The target was the Parkin coregulated gene protein homolog.

Target sequence: MQVEIEKLDYHHYLPLFFDGLCETGHPYEFFARQGVHDMLEHGGTKIQPAIPQLIIPIKNALNTRNRQVICTTLKVLQHLVMSGDLVGEALVPYYRQILPILNIFKNMNINSGDGIDYSQQKRENIGDLIQETLEVFERYGGEDAFINIKYMVPTYESCMIC

Starting antibody Fv, with its heavy chain (HC) and light chain (LC) each numbered sequentially: VH: QVQLVQSGAEVKKPGASVKVSCKASGYPLLAYIIHWVRQAPGQGLEWMGYINPLNGKTKYHQNFKDRVTMTRDTSISTAYMELSRLRSDDTAVYYCARDRDFYHGYHAMAYWGQGTTVTVSS VL: DIVMSQSPSSLSASVGDRVTITCKSSQSLLDSDDGINLLAWYQQKPGKSPKLLIYWAYYRASGVPDRFSGSGSGTDFTLTISSLQPEDFATYYCQQGLIPITFGQGTKLEIK

Here is the predicted structure of the unmutated complex.
């Protein structure tokens, strides 16, 4: 997409692309992911103020119960909290709306059998992604992140040294 | 403005080691894989391996796995590649490069360091 | 290792010409689950680092002029420059995106 992304109205377009995370049909799912990726790469300080408008799109994507959509959304959440200063901290108040559904999937054993050797290439194991995402949330969410994660996902074990 | 800034040129004798640094700025180092690619004079590009800075895991091309070590120091946003037991045919420009895409394991290298010339001569 | 074969090895052309460069892989680069071809194209000028032009066979990297396009699928891929500009004289490499990563041998594009 050859648009000057730095000039986009993030209050309008970032939630619009996040709404597209539910898409499973090519090419719409590709455009949504690339739009989100490009906006998070180039958004700088515009991202944090838009966080409140992303919560419903995120919840809708997680509630699809579609494995591909959930995996993509978890990767997007990791990218989001790494995308700018204070973004991870700004997400902490919304954990109660987005984290509880992860309990349903966190206890799932990997269903890929011996595919673990290639899991990093595709990053498609939901259980691994959930743990990875919560660790990223803790790392970038400031001093209140762990307590609020643990409250919503009681089985979470911190790995701050990893 | 993503930048990868590499350490300066080095001249080494056969049998020595070289360690090239690659300092990342303009993005969170932990988020993206760092590849190392070299180019001998007048030749094409040769992939050496990568490091995942999040967990420190590496993957080396078989031709280098006995001689290469890739590390990172997340506190200073820097990746390193060390090549030991240097030979004259290791003379090349060594590049670090960041992977383009956070979401897929399909590698394309969107940002490159300026290159570090390593000359191995007796 | 997947072998990547580029053709031609060198090419002379004039400003304004349409130029094509081909790349063949020794095995299919199509990920059938995602519908993505694992091929990238790079431009390299003397003394400079490579620059990503095209990823996943078709998608232009940020800042790449729209005269550059990619096509192909599976094992056969093409980079097209629709109207050659003076700054396009360089060496071009294809790259397959599976580990271990491999590059084509390069195509040098020279001014006629």
């Amino acid at each position: 997409m050859q648009v000057e992304i730095e000039k986009l109205d993030y209050h309008h377009y970032l939630p619009l692309f996040f709404d597209g995370l539910c898409e499973t049909g090519h090419p719409y799912e590709f455009f949504a992911r690339q739009g989100v990726h490009d906006m998070l790469e180039h958004g700088g300080t515009k991202i944090q103020p838009a966080i409140p408008q992303l919560i419903i799109p995120i919840k809708n994507a997680l509630n699809t119960r579609n494995r591909q959509v959930i995996c993509t959304t978890l990767k997007v959440l990791q990218h989001l909290v790494m995308s700018g200063d204070l973004v991870g901290e700004a997400l902490v108040p919304y954990y109660r709306q987005i984290l509880p559904i992860l309990n349903i999937f966190k206890n799932m054993n990997i269903n890929s059998g011996d595919g673990i050797d290639y899991s990093q290439q595709k990053r498609e194991n939901i259980g691994d992604l959930i743990q990875e995402t919560l660790e990223v949330f803790e790392r970038y969410g400031g001093e209140d992140a762990f307590i609020n994660i643990k409250y919503m996902v009681p089985t979470y074990e911190s790995c701050m040294i990893c | 403005q993503v930048q990868l800034v590499q350490s300066g040129a080095e001249v080494k004798k056969p049998g020595a080691s070289v360690k090239v640094s690659c300092k990342a700025s303009g993005y969170p180092l932990l988020a993206y894989i760092i590849h190392w690619v070299r180019q001998a004079p007048g030749q094409g590009l040769e992939w050496m391996g990568y490091i995942n800075p999040l967990n420190g895991k590496t993957k080396y091309h078989q031709n280098f796995k006995d001689r290469v070590t890739m590390t990172r120091d997340t506190s200073i946003s820097t990746a390193y590649m060390e090549l030991s037991r240097l030979r004259s045919d290791d003379t090349a420009v060594y590049y670090c490069a960041r992977d383009r895409d956070f979401y897929h394991g399909y590698h394309a290298m969107a940002y490159w360091g300026q290159g570090t010339t390593v000359t191995v001569s007796s | 290792d997947i072998v990547m074969s580029q053709s031609p090895s060198s090419l002379s052309a004039s400003v304004g010409d349409r130029v094509t460069i081909t790349c063949k892989s020794s095995q299919s680069l199509l990920d059938s689950d995602d519908g993505i071809n694992l091929l990238a194209w790079y431009q390299q000028k003397p003394g400079k680092s490579p620059k990503l032009l095209i990823y996943w066979a078709y998608y232009r990297a940020s800042g790449v002029p729209d005269r550059f396009s990619g096509s192909g699928s599976g094992t056969d891929f093409t980079l097209t420059i629709s109207s050659l500009q003076p700054e396009d004289f360089a060496t071009y490499y294809c790259q397959q995106g599976l580990i271990p990563i491999t590059f084509g041998q390069g195509t040098k594009l020279e001014i006629k």

The structures and binding effects described here are a prediction model's presumably reasonable guesses, and none was measured.

## Round 1: LC position 33

The mutation was D to F at position 33 of the LC, in CDR-L1, where the aspartate formed a salt bridge with target K122. Predicted binding was essentially unchanged, and the starting design remained the incumbent.

The binder shifted, and the phenylalanine lay against target Q68, I116 and Y118. The K122 bridge disappeared, as did the bridge from HC R100 to target D38 and the hold of HC Y103 on target H79. New packing may have roughly offset those losses.

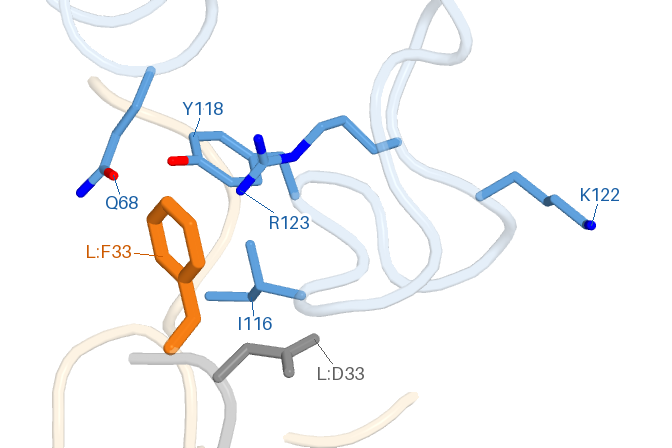
D to F at LC position 33, with the old side chain in gray, the new one in orange, and target Q68, I116, Y118, K122 and R123 in blue. Each close-up shows one of several predicted models, with close polar atoms joined by dashes; the discussion ignores those that don't recur across predictions.

## Round 2: HC position 102

In CDR-H3, F to L at position 102 replaced a ring that rested on target K75, Q78 and H79, while the residue's backbone hydrogen-bonded to target R123. Predicted binding was reduced.

The model could not place this variant reliably, so there were no new contacts to inspect. Leucine probably offered too little flat surface for this helical patch.

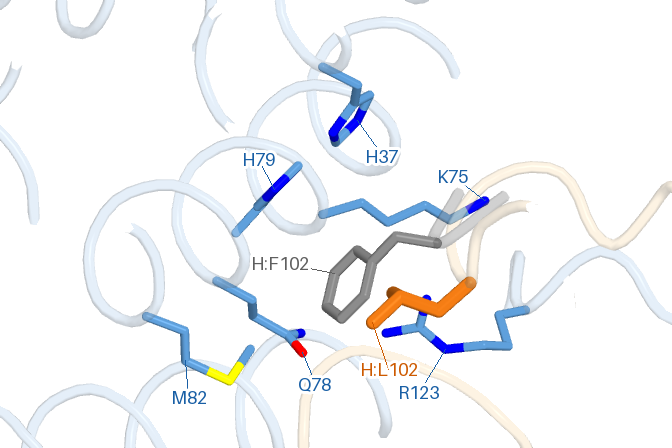
F to L at HC position 102, with target H37, K75, Q78, H79, M82 and R123.

## Round 3: HC position 103

Next door, Y to A at position 103 removed a tyrosine that contacted target H37, K75, V76 and H79 and hydrogen-bonded to H79. The modelled interface improved, and this variant became the incumbent.

Alanine only grazed target K75, but HC F102 and HC H104 now settled against target H37. The bridge from HC R100 to target D38 and the hydrogen bond from HC H104 to target R33 were lost. For all its contacts, the tyrosine may have kept its neighbours from seating well.

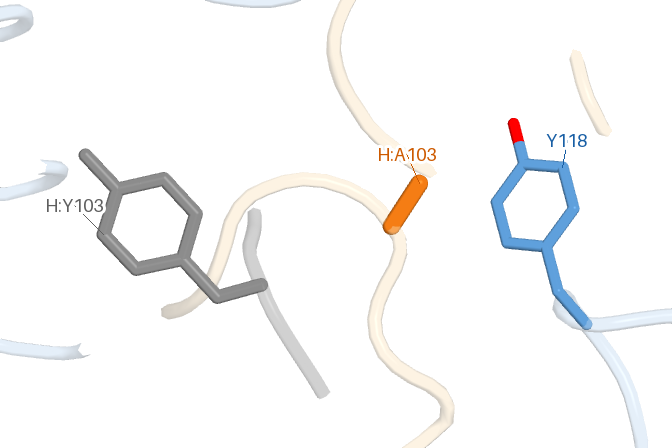
Y to A at HC position 103, with the old binder superimposed on the new pose and target Y118 drawn.

## Round 4: LC position 98

L to Y at position 98 altered a CDR-L3 residue with no consistent target contact. The mutation was predicted to be tolerated, without benefit, and was not kept.

Tyrosine found no lasting partner either, which fitted the neutral result, although HC A103 now sat more closely against target K75.

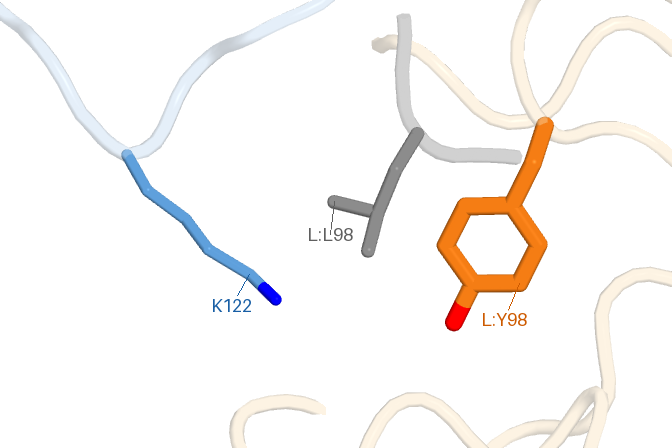
L to Y at LC position 98, with target K122.

## Round 5: HC position 59

In CDR-H2, K to Y at position 59 replaced a lysine that did not reliably reach the target. By the model, binding was about as likely as before, so the incumbent stayed.

The tyrosine also remained unengaged. Elsewhere, LC D34 gained a salt bridge to target K122 while HC Y32 lost its hydrogen bond to target E41, plausibly an even exchange.

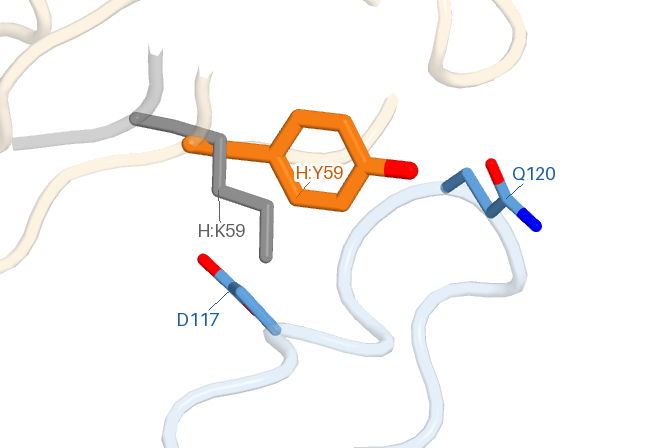
K to Y at HC position 59, with target D117 and Q120.

## Round 6: HC position 33

I to A at position 33 shortened a CDR-H1 side chain that had no stable contact with the target. This was computed to be favorable, and the new incumbent carried both HC A33 and HC A103.

The alanine met target Y118, and the backbone of HC G105 gained a hydrogen bond to target Q120. HC F102 let go of target K75, and HC H104 of target H37. The branched isoleucine had probably occupied room that the target's loop needed to approach.

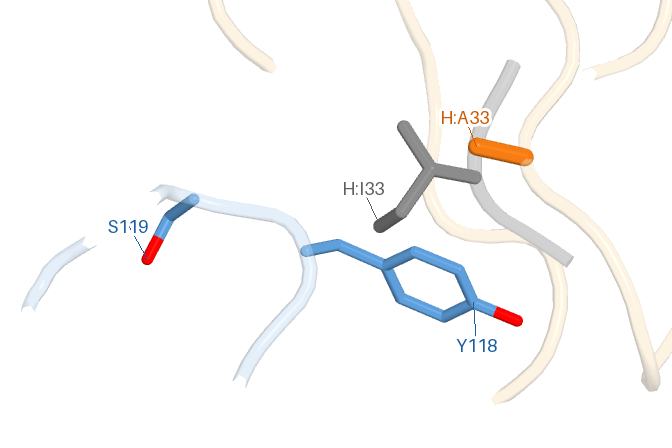
I to A at HC position 33, with target Y118 and S119.

## Round 7: HC position 107

H to W at position 107 enlarged a CDR-H3 residue that leaned on target Y118 and hydrogen-bonded to its backbone. The modelled interface deteriorated.

Tryptophan contacted target Q120 instead. HC Y106 came off target F30, though HC N55 gained a hydrogen bond to target E132. Histidine's compact polar ring seemed to suit the Y118 backbone in a way the bulkier indole could not.

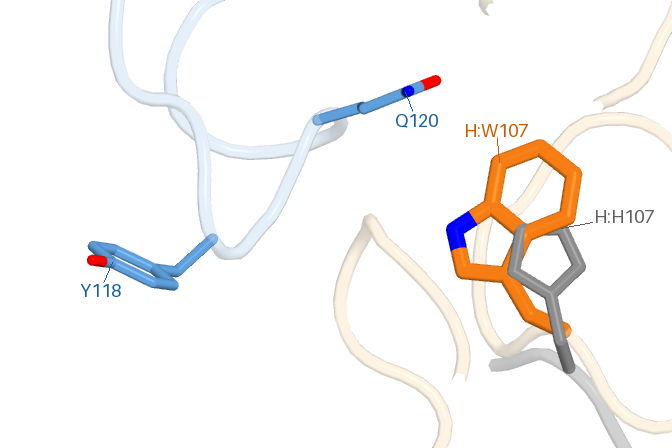
H to W at HC position 107, with target Y118 and Q120.

## Round 8: HC position 54

The mutation L to V at position 54 fell in CDR-H2, where leucine nestled against target M82, E132 and V136. It was predicted to be severely damaging.

No trustworthy pose emerged, so any explanation is tentative. Valine is shorter and branches closer to the backbone, and it may have failed to reach these helical residues.

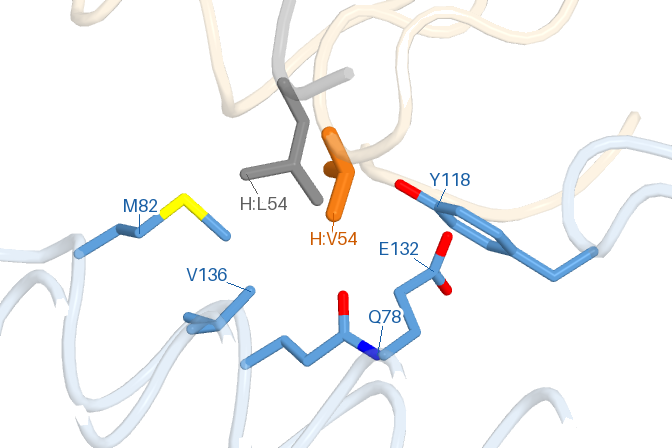
L to V at HC position 54, with target Q78, M82, Y118, E132 and V136.

## Round 9: HC position 31

In CDR-H1, A to M at position 31 changed a residue whose backbone hydrogen-bonded to target Y118. The variant was less likely to bind, by the model.

Methionine reached target H79 and M82, and HC R100 recovered its bridge to target D38, but the bond to Y118 was gone. Keeping Y118 seated may have mattered more than adding hydrophobic contact nearby.

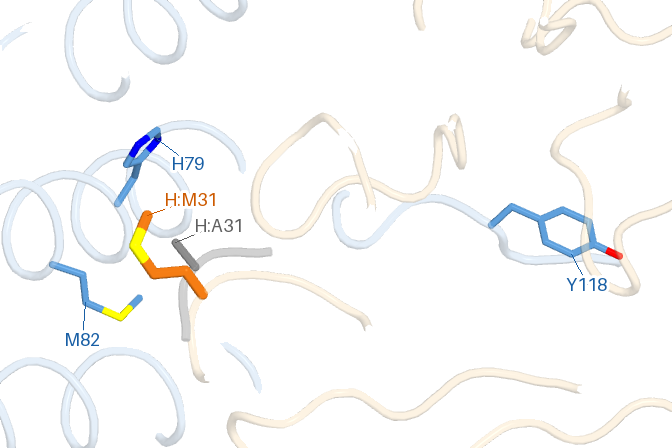
A to M at HC position 31, with target H79, M82 and Y118.

## Round 10: HC position 54

L to F at position 54 put a ring in place of the CDR-H2 leucine that touched target M82, E132 and V136. The substitution was computed to be unfavorable.

Phenylalanine kept those partners and added target E135 and R139, while HC N55 bonded to target E132. However, the binder moved: HC H104 left target R33, and HC G105 and LC G97 lost their backbone bonds to target Q120. Together with the valine result, this suggested that leucine was long enough to reach without displacing the rest of the interface.

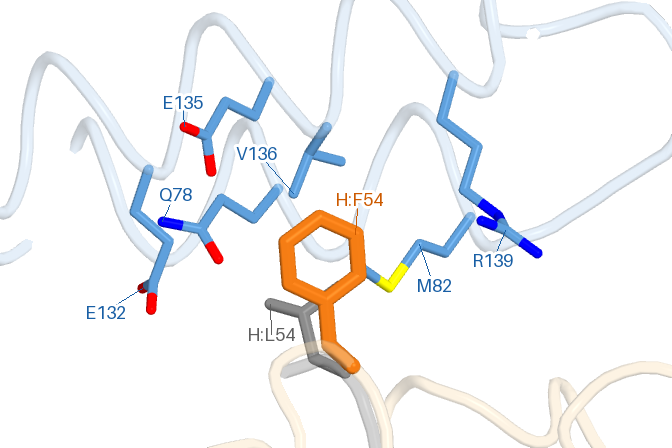
L to F at HC position 54, with target Q78, M82, E132, E135, V136 and R139.

## Round 11: HC position 52

N to I at position 52 replaced a CDR-H2 asparagine lying against target Y118. Predicted binding fell.

Isoleucine made no persistent contact, and the pose changed. HC Y106 moved from target F30 to target K122, and HC G105 and LC G97 again lost their bonds to target Q120. As at HC position 33, a branched hydrophobic side chain seemed to fit poorly beside Y118.

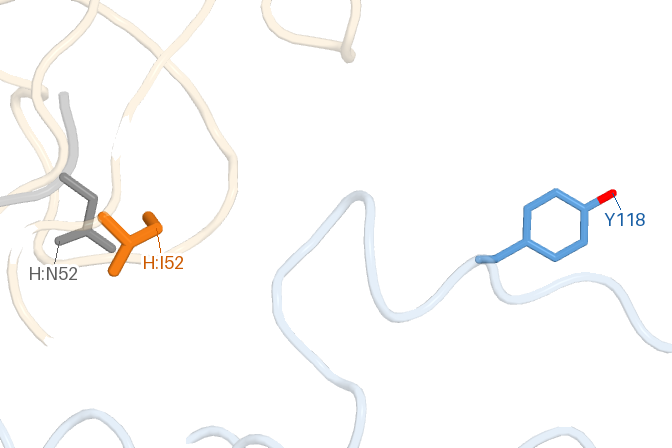
N to I at HC position 52, with target Y118.

## Round 12: LC position 98

L to Y at position 98 was tried on the current incumbent, in which this CDR-L3 leucine just brushed target Q120. Predicted binding was greatly improved, and LC Y98 joined the two HC alanines in a new incumbent.

Tyrosine itself still only skimmed Q120. HC R100 regained its bridge to target D38 and HC H104 its hydrogen bond to target R33, while HC Y32 lost its bond to target E41. The tyrosine's own contacts did not explain so large a gain. Since the background differed from round 4 only by HC A33, the benefit may have been indirect and dependent on that alanine.

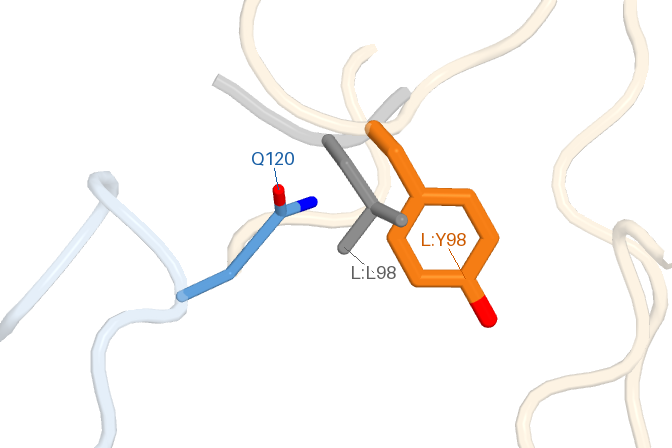
L to Y at LC position 98, with target Q120.

## Round 13: LC position 59

In CDR-L2, Y to R at position 59 replaced a tyrosine in glancing contact with target F31. The model rated this variant less likely to bind.

Arginine reached target M1, and HC F102 returned to target K75, but HC A33, HC Y50 and HC N52 all lost their packing with target Y118. That distant disruption was the likely cost, though the contacts did not show how it arose.

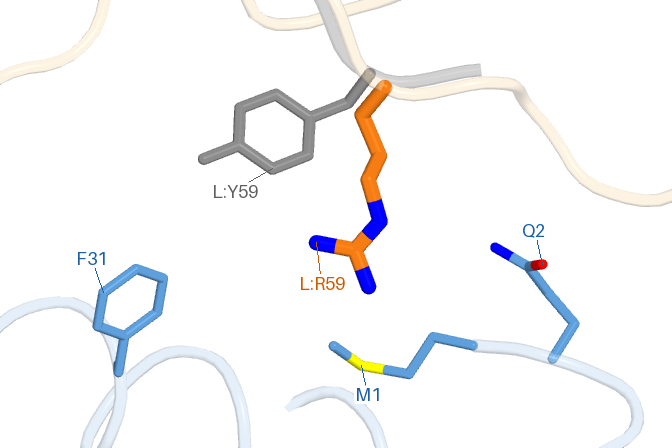
Y to R at LC position 59, with target M1, Q2 and F31.

## Round 14: LC position 56

W to T at position 56 removed a CDR-L2 indole that covered target F30 and Q34. The modelled interface deteriorated sharply.

Threonine still touched F30 but no longer Q34, and LC D34 also lost contact with target F30. A small polar side chain presumably could not bury this face of the helix as tryptophan had.

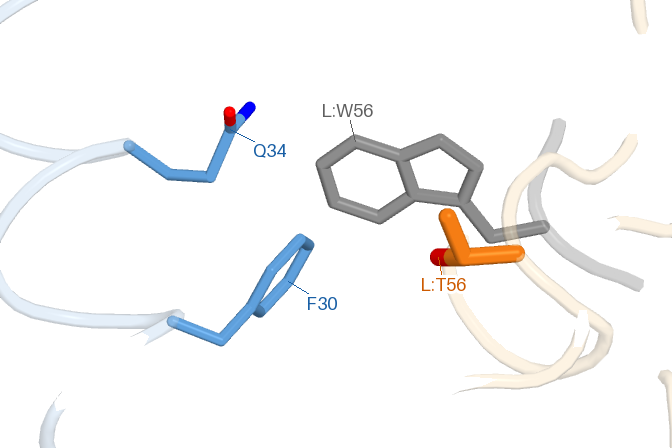
W to T at LC position 56, with target F30 and Q34.

## Round 15: HC position 103

A to N at position 103 changed the CDR-H3 alanine, which by now fitted against target K75 and I116 and made a backbone hydrogen bond to target Y118. This was computed to be strongly unfavorable.

Asparagine retained the K75 and Y118 contacts and added a backbone hydrogen bond with K75, but lost I116. With tyrosine also inferior to alanine, the site appeared to prefer a small nonpolar group.

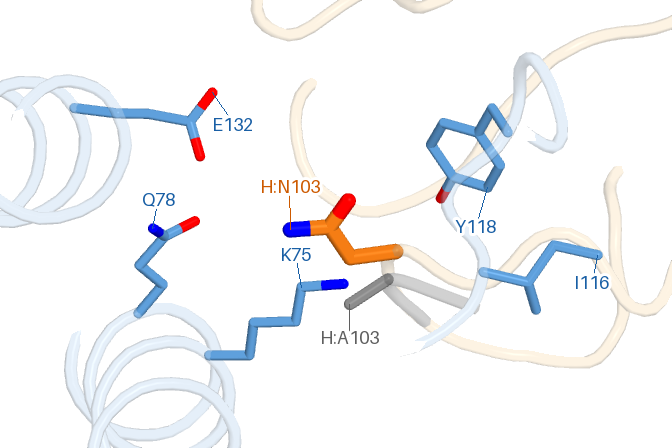
A to N at HC position 103, with target K75, Q78, I116, Y118 and E132.

## Round 16: HC position 98

At the base of CDR-H3, R to K at position 98 exchanged the residue that formed a salt bridge with target E41. Predicted binding dropped steeply.

Lysine preserved the bridge, yet HC Y106 lost its packing with target F30 and its hydrogen bond to target R33. Charge alone was apparently insufficient, and arginine's broad guanidinium group may also have helped shape the loop.

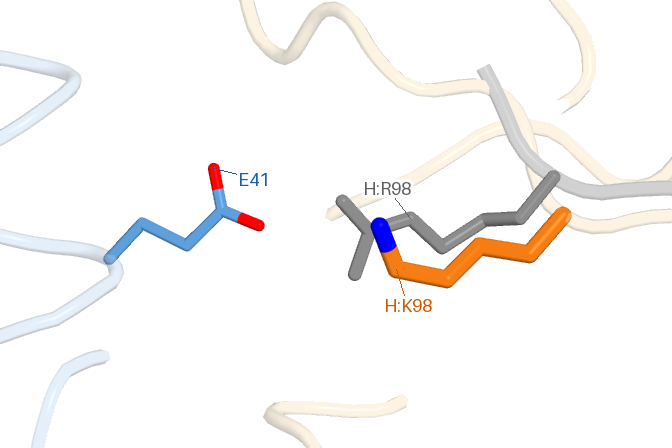
R to K at HC position 98, with target E41.

## Round 17: HC position 106

Y to T at position 106 replaced the CDR-H3 tyrosine that lay on target F30 and hydrogen-bonded to target R33. The mutation was predicted to be highly damaging.

In a shifted pose, threonine touched target F30 and Y118 but lacked the R33 bond. LC D31 and LC D34 gained bridges to target K122, and LC S32 a backbone bond to target H26. Meanwhile, HC A33 and HC Y50 came away from target Y118, and HC Y50 lost its bond to the target S119 backbone. The new polar contacts probably could not make up for unseating that loop.

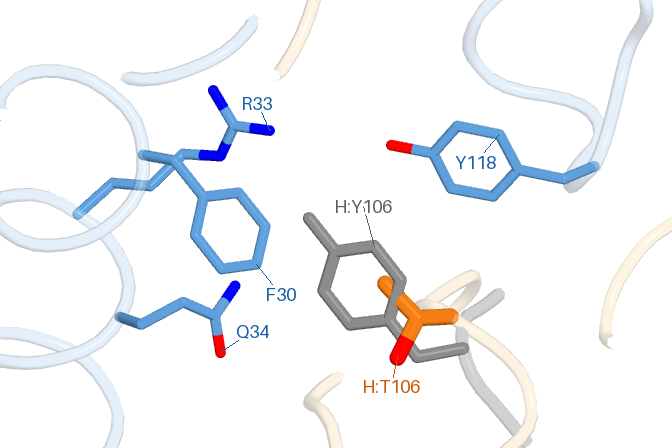
Y to T at HC position 106, with target F30, R33, Q34 and Y118.

## The best design and what the predictions favor

The best design was the incumbent from round 12, with I to A at HC position 33, Y to A at HC position 103 and L to Y at LC position 98. Its interface was modelled with confidence, and its predicted binding was far better than that of the start.

Its sequence: VH: QVQLVQSGAEVKKPGASVKVSCKASGYPLLAYAIHWVRQAPGQGLEWMGYINPLNGKTKYHQNFKDRVTMTRDTSISTAYMELSRLRSDDTAVYYCARDRDFAHGYHAMAYWGQGTTVTVSS VL: DIVMSQSPSSLSASVGDRVTITCKSSQSLLDSDDGINLLAWYQQKPGKSPKLLIYWAYYRASGVPDRFSGSGSGTDFTLTISSLQPEDFATYYCQQGYIPITFGQGTKLEIK

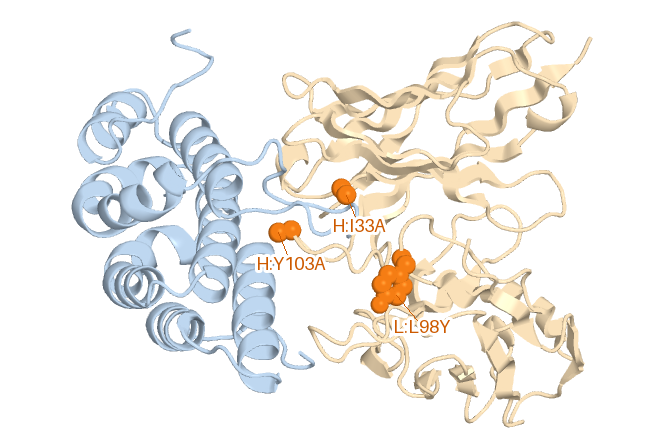
The whole final complex, with the target in pale blue, the binder in pale orange, and side chains that differ from the start as orange spheres.

The predictions favored a binder that made room for the target loop around Y118. Small side chains at HC positions 31, 33 and 103 suited this region, with HC Y50, HC N52 and HC H107 packed around the target tyrosine. Backbone hydrogen bonds from HC G105, LC G97 and LC I99 held target Q120. Tyrosine at LC position 98 helped once HC A33 was present.

On the target's helices, the model preferred aromatic surface: HC F102 against target H37, Q78, H79 and M82, and HC Y106 and LC W56 against target F30. It favored a medium-sized leucine at HC position 54, facing target E132 and V136, and arginine over lysine at HC position 98, facing target E41. HC R100 supplied a further positive charge opposite target D38.

The predictions argued against crowding target Y118, trimming those aromatic residues, resizing HC L54, or putting arginine in place of LC Y59. Added contacts generally did not pay when the hold on target Y118 or Q120 was loosened.